Reading mutations in an antibody against ferrous iron transport protein A

The target is ferrous iron transport protein A from Campylobacter: MTLDLLENGQMAKILNFNVTERLLERFFSLGLSKFKTIKKIESSLGSSTILIECNRMCLMLRYDEAKSIEVERI

The starting antibody Fv has a heavy chain (HC) and a light chain (LC), each numbered sequentially: VH: QVQLVQSGAEVKKPGASVKVSCKAFGYNFTHSLIHWVRQAPGQGLEWVGWIDANDGDTNYAQKFQGRVTMTRDTSISTAYMELSRLRSDDTAVYYCARQPTKNPDGDIWGQGTMVTVSS VL: DIQMTQSPSSVSASVGDRVTIACRASESISKNLNWYQQRPGKAPQLLIYAASKLASGVPSRFSGSGSGTDFTLTINSLQPEDFATYYCQQDYYPNLTFGGGTKLEIK

Predicted structure:
């Protein structure tokens, strides 16, 4: 499943990124990498952005960015 | 060109430690997981552990827990694996490798470092 | 840890043959399986990632299939340079594991 499909409060493990090299480099710089555990906190009104927690830090992702991240619920 | 270059062969006595280096070229080192994999003579591949080059997070195979330490120095794009309390069955070629990605250029292995443990 | 069982442990075949190598995981790993080729005296090289996707520069005679626990590497029209040992490897769990390897000998 992809990260955008998580419900608020759900935790998941990052399995893969379906992105260009440029976006991949951005995700790594934010601390997102394979096997990291993330938690979906909330979505913005209209679901344009998704707030997640990873490495005890909160990150705001656009919906299209979240769709590019393959995860597995824990 | 993207490559990983490892330190040279080592000969050690039982009970000693060895530290193998793995220097990255041609890509952003901090945007990778670096695996260490060993291969004893005539044997298969054995995963030792990985390090996240960005934040230094590590994960070790249970067999090596307590004897292996993986570190990195981002200023020189170099990962290290230190194995302590060496014994003869630690004799192997030790490889570093970048975690495969969906990027076609994501699979890079070092040339290997022969570590020989003999009395 | 996940056990990865490869079969056969060795196979002998002629140039032009079709060879199939199996890999079985002790638990479901979805499609998180890689195949590596290791030629004698060389570092391993990635052939297949995500169970079925060819790595860059890998000839189309190599293919991978499977999901869950049962996976297959197939080599169509075997070439002399395909003499090597082949390993499957799961990267679903953070504690990665390799299969025991399959040695392919060319007659």
């Amino acid at each position: 499943m992809t990260l955008d499909l998580l419900e608020n409060g759900q935790m998941a493990k990052i399995l893969n990124f379906n992105v260009t090299e440029r976006l991949l480099e951005r995700f790594f710089s934010l601390g997102l990498s394979k096997f990291k555990t993330i938690k979906k906190i909330e979505s913005s009104l209209g679901s344009s952005t998704i707030l997640i927690e990873c490495n005890r830090m909160c990150l705001m992702l656009r919906y299209d960015e979240a769709k590019s991240i393959e995860v597995e619920r824990i | 060109q993207v490559q990983l270059v490892q330190s040279g062969a080592e000969v050690k006595k039982p009970g000693a430690s060895v530290k193998v280096s793995c220097k990255a070229f041609g890509y952003n080192f901090t945007h990778s997981l670096i695996h260490w994999v060993r291969q004893a003579p005539g044997q298969g591949l054995e995963w030792v552990g990985w390090i996240d080059a960005n934040d230094g997070d590590t994960n070790y195979a249970q067999k090596f827990q307590g004897r292996v330490t993986m570190t990195r120095d981002t200023s020189i794009s170099t990962a290290y694996m230190e194995l302590s309390r060496l014994r003869s069955d630690d004799t192997a070629v030790y490889y570093c490798a970048r975690q495969p990605t969906k990027n076609p250029d994501g699979d890079i292995w070092g040339q290997g470092t022969m570590v020989t443990v003999s009395s | 840890d996940i056990q990865m069982t490869q079969s056969p442990s060795s196979v002998s075949a002629s140039v032009g043959d079709r060879v199939t190598i199996a890999c079985r995981a002790s638990e479901s790993i979805s499609k998180n399986l890689n195949w590596y080729q290791q030629r004698p005296g060389k570092a391993p090289q990635l052939l297949i990632y995500a169970a079925s996707k060819l790595a860059s520069g890998v000839p189309s005679r190599f293919s991978g299939s499977g999901s869950g626990t049962d996976f297959t590497l197939t080599i169509n029209s075997l070439q002399p340079e395909d003499f090597a040992t082949y390993y499957c490897q799961q990267d679903y769990y953070p504690n990665l594991t390799f299969g025991g390897g399959t040695k392919l000998e060319i007659k």

Every structure here is computed, and every effect on binding is predicted from those structures rather than measured.

With the starting design as our baseline, how does a mutant with LC tyrosine 92 to lysine and LC proline 94 to phenylalanine compare? Its predicted affinity falls short. LC Tyr92 lies against target Leu15 and Glu72, hydrogen bonds to Glu72 and makes a backbone hydrogen bond with Lys13, while LC Pro94 rests on target Phe35. The mutant cannot be placed reliably, so disruption of these contacts is only an inference.

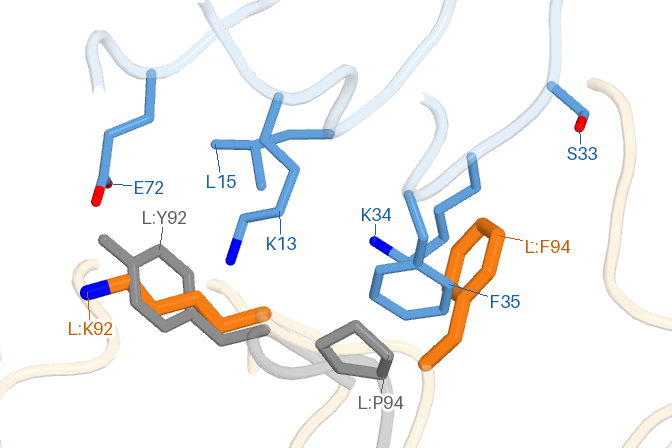
LC tyrosine 92 to lysine and proline 94 to phenylalanine are overlaid on the earlier pose, with old side chains gray, new ones orange and target residues, including Leu15, Phe35 and Glu72, blue. Here and below, any dashes link polar atoms that lie close in one sampled model; a bond that most other predictions lack is treated as absent in the text.

Should HC leucine 33 to aspartate with LC proline 94 to lysine bind worse than the baseline? Yes, worse binding is predicted. Both original residues press against target Phe35. No dependable pose emerges, but charges are probably poor partners for that nonpolar ring.

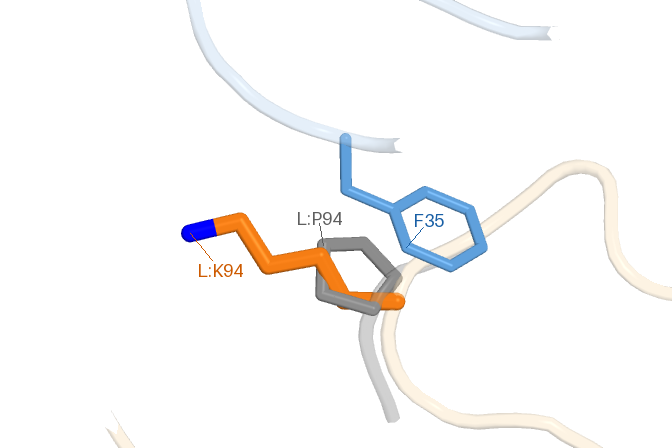
LC proline 94 to lysine is shown beside target Phe35.

Do HC asparagine 103 to serine and LC asparagine 32 to aspartate make the association less stable? No, computed stability is about the same, and the baseline stays. HC Asn103 has no lasting contact and LC Asn32 only grazes target Leu15 and Lys34, so there may be little to lose. The mutant's own pose is uncertain.

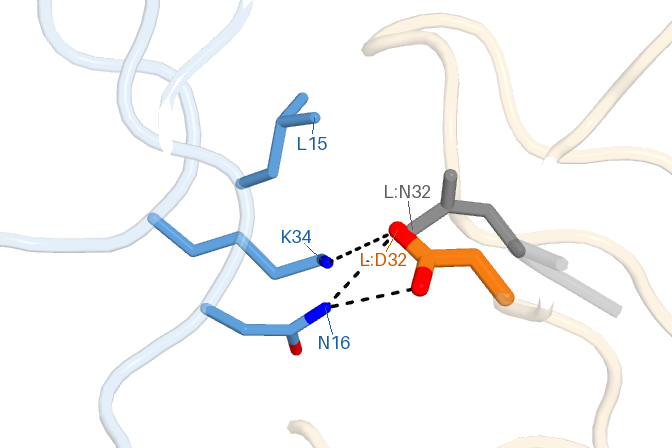
LC asparagine 32 to aspartate is shown with target Leu15, Asn16 and Lys34.

Does HC tryptophan 50 to valine weaken the interaction? Yes, the modelled interaction weakens. The broad tryptophan ring lies against target Phe35, and valine presumably cannot replace that packing, though there is no trustworthy pose to confirm it.

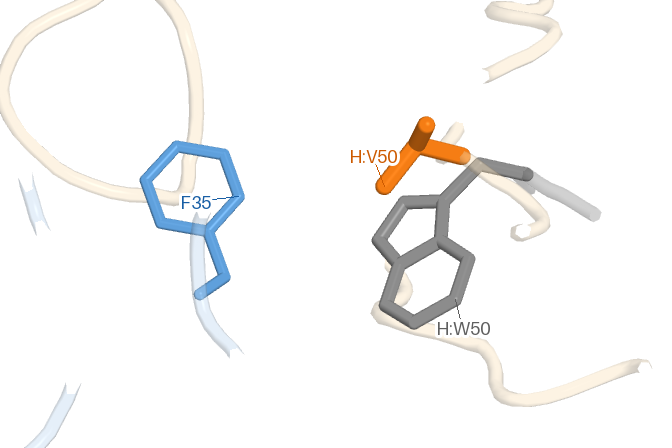
HC tryptophan 50 to valine is shown beside target Phe35.

Is HC tryptophan 50 to glycine with LC asparagine 32 to aspartate predicted to bind more strongly? No, it appears comparable and is not kept. Glycine gives up target Phe35, but LC Asp32 hydrogen bonds to target Asn16 and forms a salt bridge with Lys34, and HC Thr101 meets target Leu24. These gains may offset the missing ring, although the same aspartate brings no net benefit in its earlier pairing.

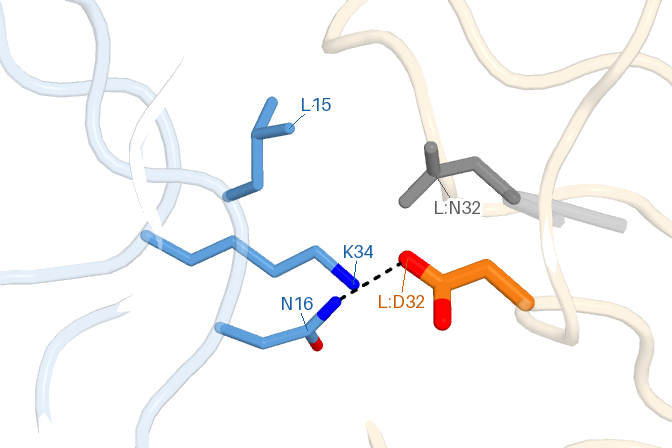
LC asparagine 32 to aspartate appears among target Leu15, Asn16 and Lys34.

How does HC histidine 31 to phenylalanine with LC tyrosine 93 to serine compare? It is predicted to outperform the baseline, and replaces it. In the first HC binding loop, Phe31 keeps histidine's packing against target Glu25 and Phe28 and adds Ser29. LC position 93 only brushes target Lys13 and Phe35 either way. A more hydrophobic ring plausibly suits the helix around Phe28, but neither mutation is tested alone.

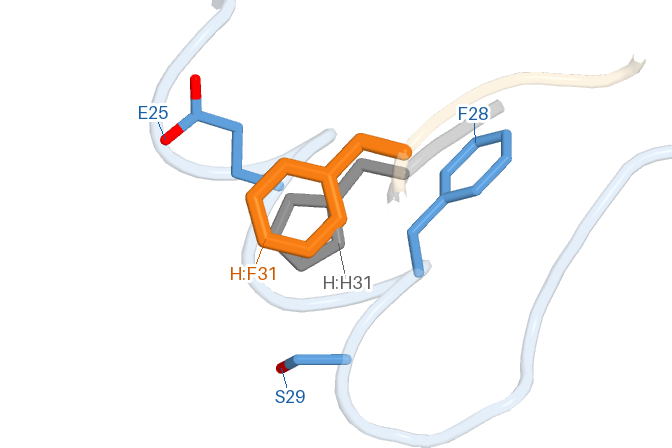
HC histidine 31 to phenylalanine is shown with target Glu25, Phe28 and Ser29.

Should we then expect HC phenylalanine 31 to tyrosine to bind worse? No, the prediction is about the same, and phenylalanine stays. Tyrosine still covers target Glu25 and Phe28, though not Ser29, suggesting that the ring matters and the hydroxyl adds little.

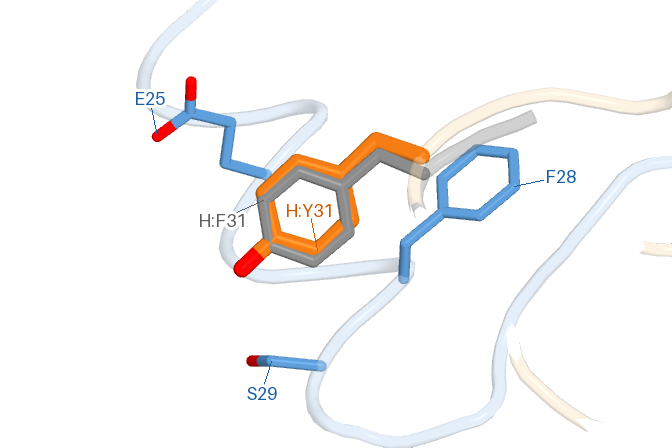
HC phenylalanine 31 to tyrosine is shown with target Glu25, Phe28 and Ser29.

Does HC threonine 30 to arginine destabilize the association? No, the modelled association becomes more stable, and arginine joins the baseline. Both side chains merely skim target Phe28, so the contacts do not explain the gain.

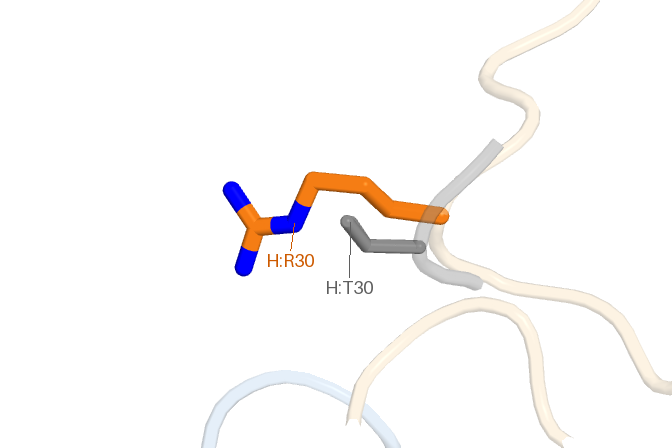
HC threonine 30 to arginine is shown with no target residue near enough to draw.

Do HC asparagine 103 to histidine and LC leucine 96 to tryptophan weaken the interaction? Yes, it is predicted to weaken greatly. HC Asn103 only grazes target Val19, Thr20 and Glu21, whereas LC Leu96 sits against target Phe35. Tryptophan may overcrowd that spot, but with two mutations and no reliable pose, we cannot assign the blame.

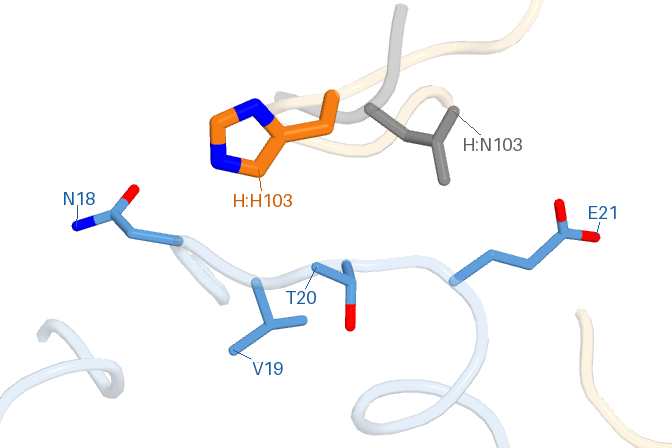
HC asparagine 103 to histidine is shown with target Asn18, Val19, Thr20 and Glu21.

Is LC asparagine 32 to isoleucine predicted to bind more strongly? No, it appears to bind more weakly. In the current baseline, LC Asn32 hydrogen bonds to target Asn16. Isoleucine has no polar side-chain group and leans on target Leu15 instead, apparently a poor trade.

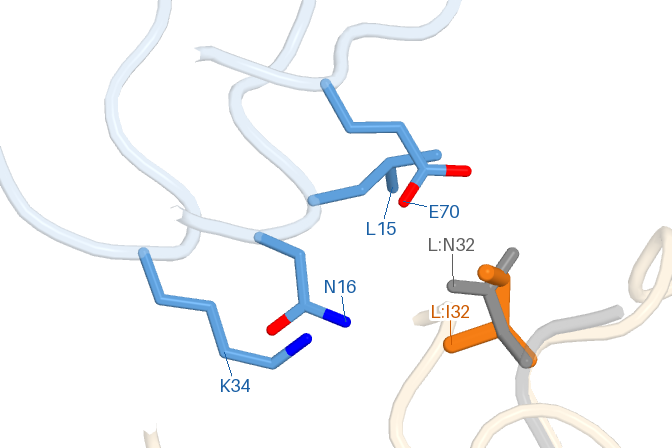
LC asparagine 32 to isoleucine is shown with target Leu15, Asn16, Lys34 and Glu70.

Where does HC glutamine 99 to glutamate with HC lysine 102 to tyrosine stand against the baseline? Its computed affinity is lower. HC Glu99 turns packing against target Lys34 into a salt bridge, but LC Asp91 loses its backbone hydrogen bond to that lysine. HC position 102 leaves target Asn18 and scarcely reaches Phe17. The losses seem to outweigh the new charge pair.

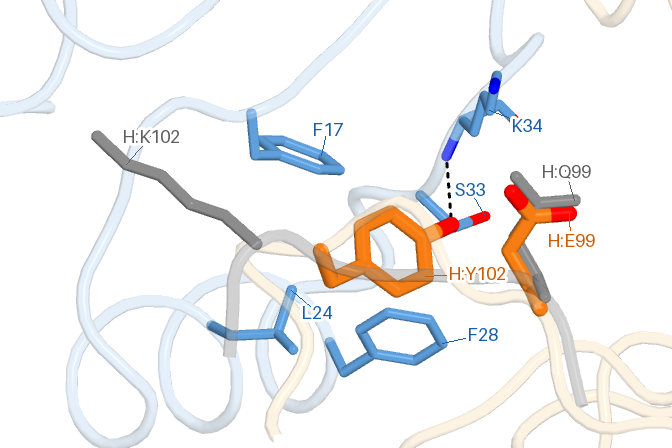
HC glutamine 99 to glutamate and lysine 102 to tyrosine appear near target Phe17 and Lys34, with the old binder overlaid on the new pose.

Should HC phenylalanine 31 to lysine with HC leucine 33 to aspartate bind worse? Yes, far worse by prediction. HC Phe31 contacts target Glu25 and Phe28, and HC Leu33 spans target Phe28 and Phe35. The mutant's placement is unresolved, but two charged replacements probably strip those rings of hydrophobic cover.

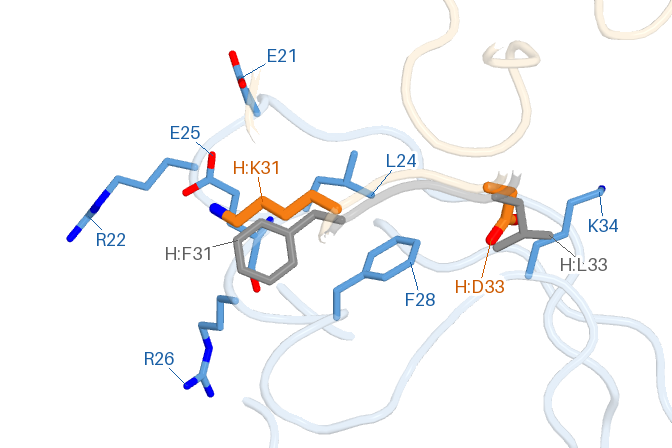
HC phenylalanine 31 to lysine and leucine 33 to aspartate are overlaid on the earlier pose near target Glu25, Phe28 and Lys34.

Do HC tryptophan 50 to valine and LC asparagine 32 to tryptophan make the complex less stable? Yes, predicted stability drops. LC Trp32 spreads over target Leu15, Asn16 and Glu70, and LC Lys31 gains a salt bridge to Glu70. However, the hydrogen bond to Asn16 goes, HC Val50 misses target Phe35, and HC Lys102 leaves target Asn18. The added contacts apparently cannot compensate.

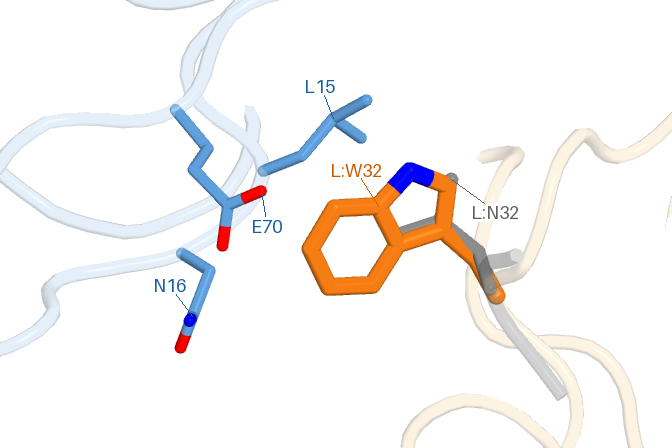
LC asparagine 32 to tryptophan is shown with target Leu15, Asn16 and Glu70.

Do HC aspartate 52 to asparagine and HC glutamine 99 to leucine weaken the interaction? No, the modelled interaction tightens, and both enter the baseline. HC Asn52 retains the hydrogen bond to target Ser33, while HC Leu99 gives up target Lys34 and finds no steady partner.

Look instead at its neighbors in the third HC loop. Pro100 gains a backbone hydrogen bond to target Lys34, and HC Thr101 rests against that lysine and pairs backbone to backbone with target Phe17. Meanwhile, HC Lys102 leaves target Asn18, and the hydrogen bonds from LC Asn32 to target Asn16 and LC Asp91 to target Lys34 disappear. The loop may be better seated along the target strand, though neither mutation can take the credit alone.

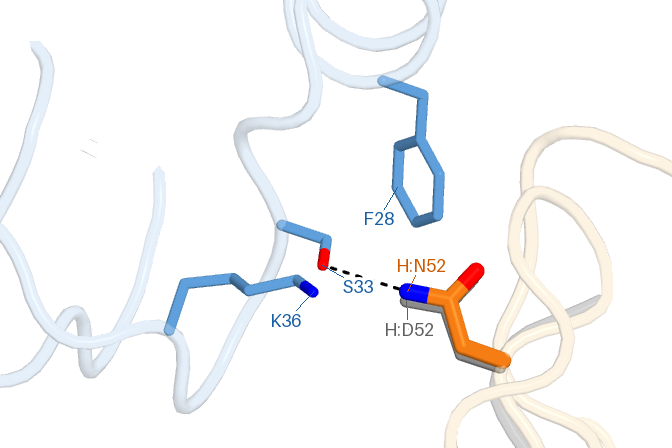
HC aspartate 52 to asparagine is shown with target Phe28, Ser33 and Lys36.

Is HC serine 32 to threonine with HC proline 104 to arginine predicted to bind more strongly? No, it appears far weaker. HC position 32 hardly meets target Phe28 either way. Where proline only grazes target Val19, HC Arg104 forms a salt bridge with target Glu21. HC Asn54 adds packing against target Phe28, and HC Lys102 reaches target Asn16 and pairs with Glu70. Yet HC Phe31 loses target Ser29, and the backbone hydrogen bonds of HC Pro100 and Thr101 vanish. Perhaps proline's rigidity holds the loop in shape for those bonds.

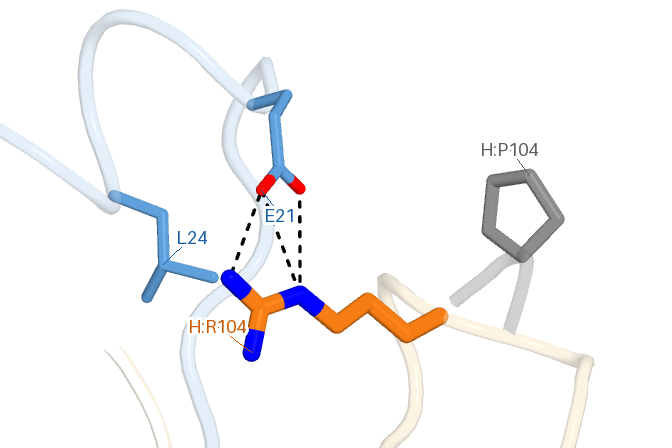
HC proline 104 to arginine appears near target Glu21 and Leu24, with the old binder overlaid on the new pose.

The best design in the series therefore carries HC Arg30, Phe31, Asn52 and Leu99 with LC Ser93, and is predicted to bind far better than the start: VH: QVQLVQSGAEVKKPGASVKVSCKAFGYNFRFSLIHWVRQAPGQGLEWVGWINANDGDTNYAQKFQGRVTMTRDTSISTAYMELSRLRSDDTAVYYCARLPTKNPDGDIWGQGTMVTVSS VL: DIQMTQSPSSVSASVGDRVTIACRASESISKNLNWYQQRPGKAPQLLIYAASKLASGVPSRFSGSGSGTDFTLTINSLQPEDFATYYCQQDYSPNLTFGGGTKLEIK

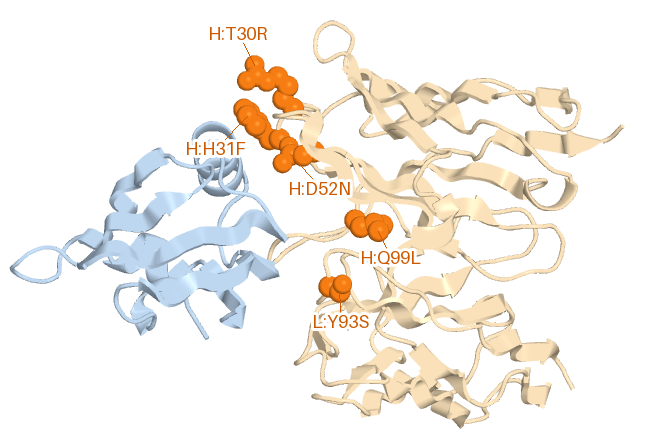
The final complex shows the target in pale blue and the binder in pale orange, with side chains that differ from the start as orange spheres.

So what does this target want? The predictions favor hydrophobic cover for two phenylalanines: phenylalanine or tyrosine at HC position 31 for target Phe28, and HC Leu33, HC Trp50, LC Pro94 and LC Leu96 around target Phe35. They also favor a third HC loop whose backbone bonds to target Phe17 and Lys34, and, for unclear reasons, arginine at HC position 30.

Polar partners complete the favored interface. LC Asp91, HC Asp55 and HC Lys102 form salt bridges with target Lys34, Lys36 and Glu21, respectively. HC Asn52 hydrogen bonds to target Ser33, and LC Tyr92 offers both ring and hydroxyl near target Leu15 and Glu72.

The predictions discourage charges at the hydrophobic positions, extra bulk at LC positions 94 and 96, large nonpolar residues at LC position 32, and replacing HC Pro104, though most of that evidence comes from paired mutations. Where a new salt bridge comes at the cost of backbone hydrogen bonds, they favor keeping the hydrogen bonds.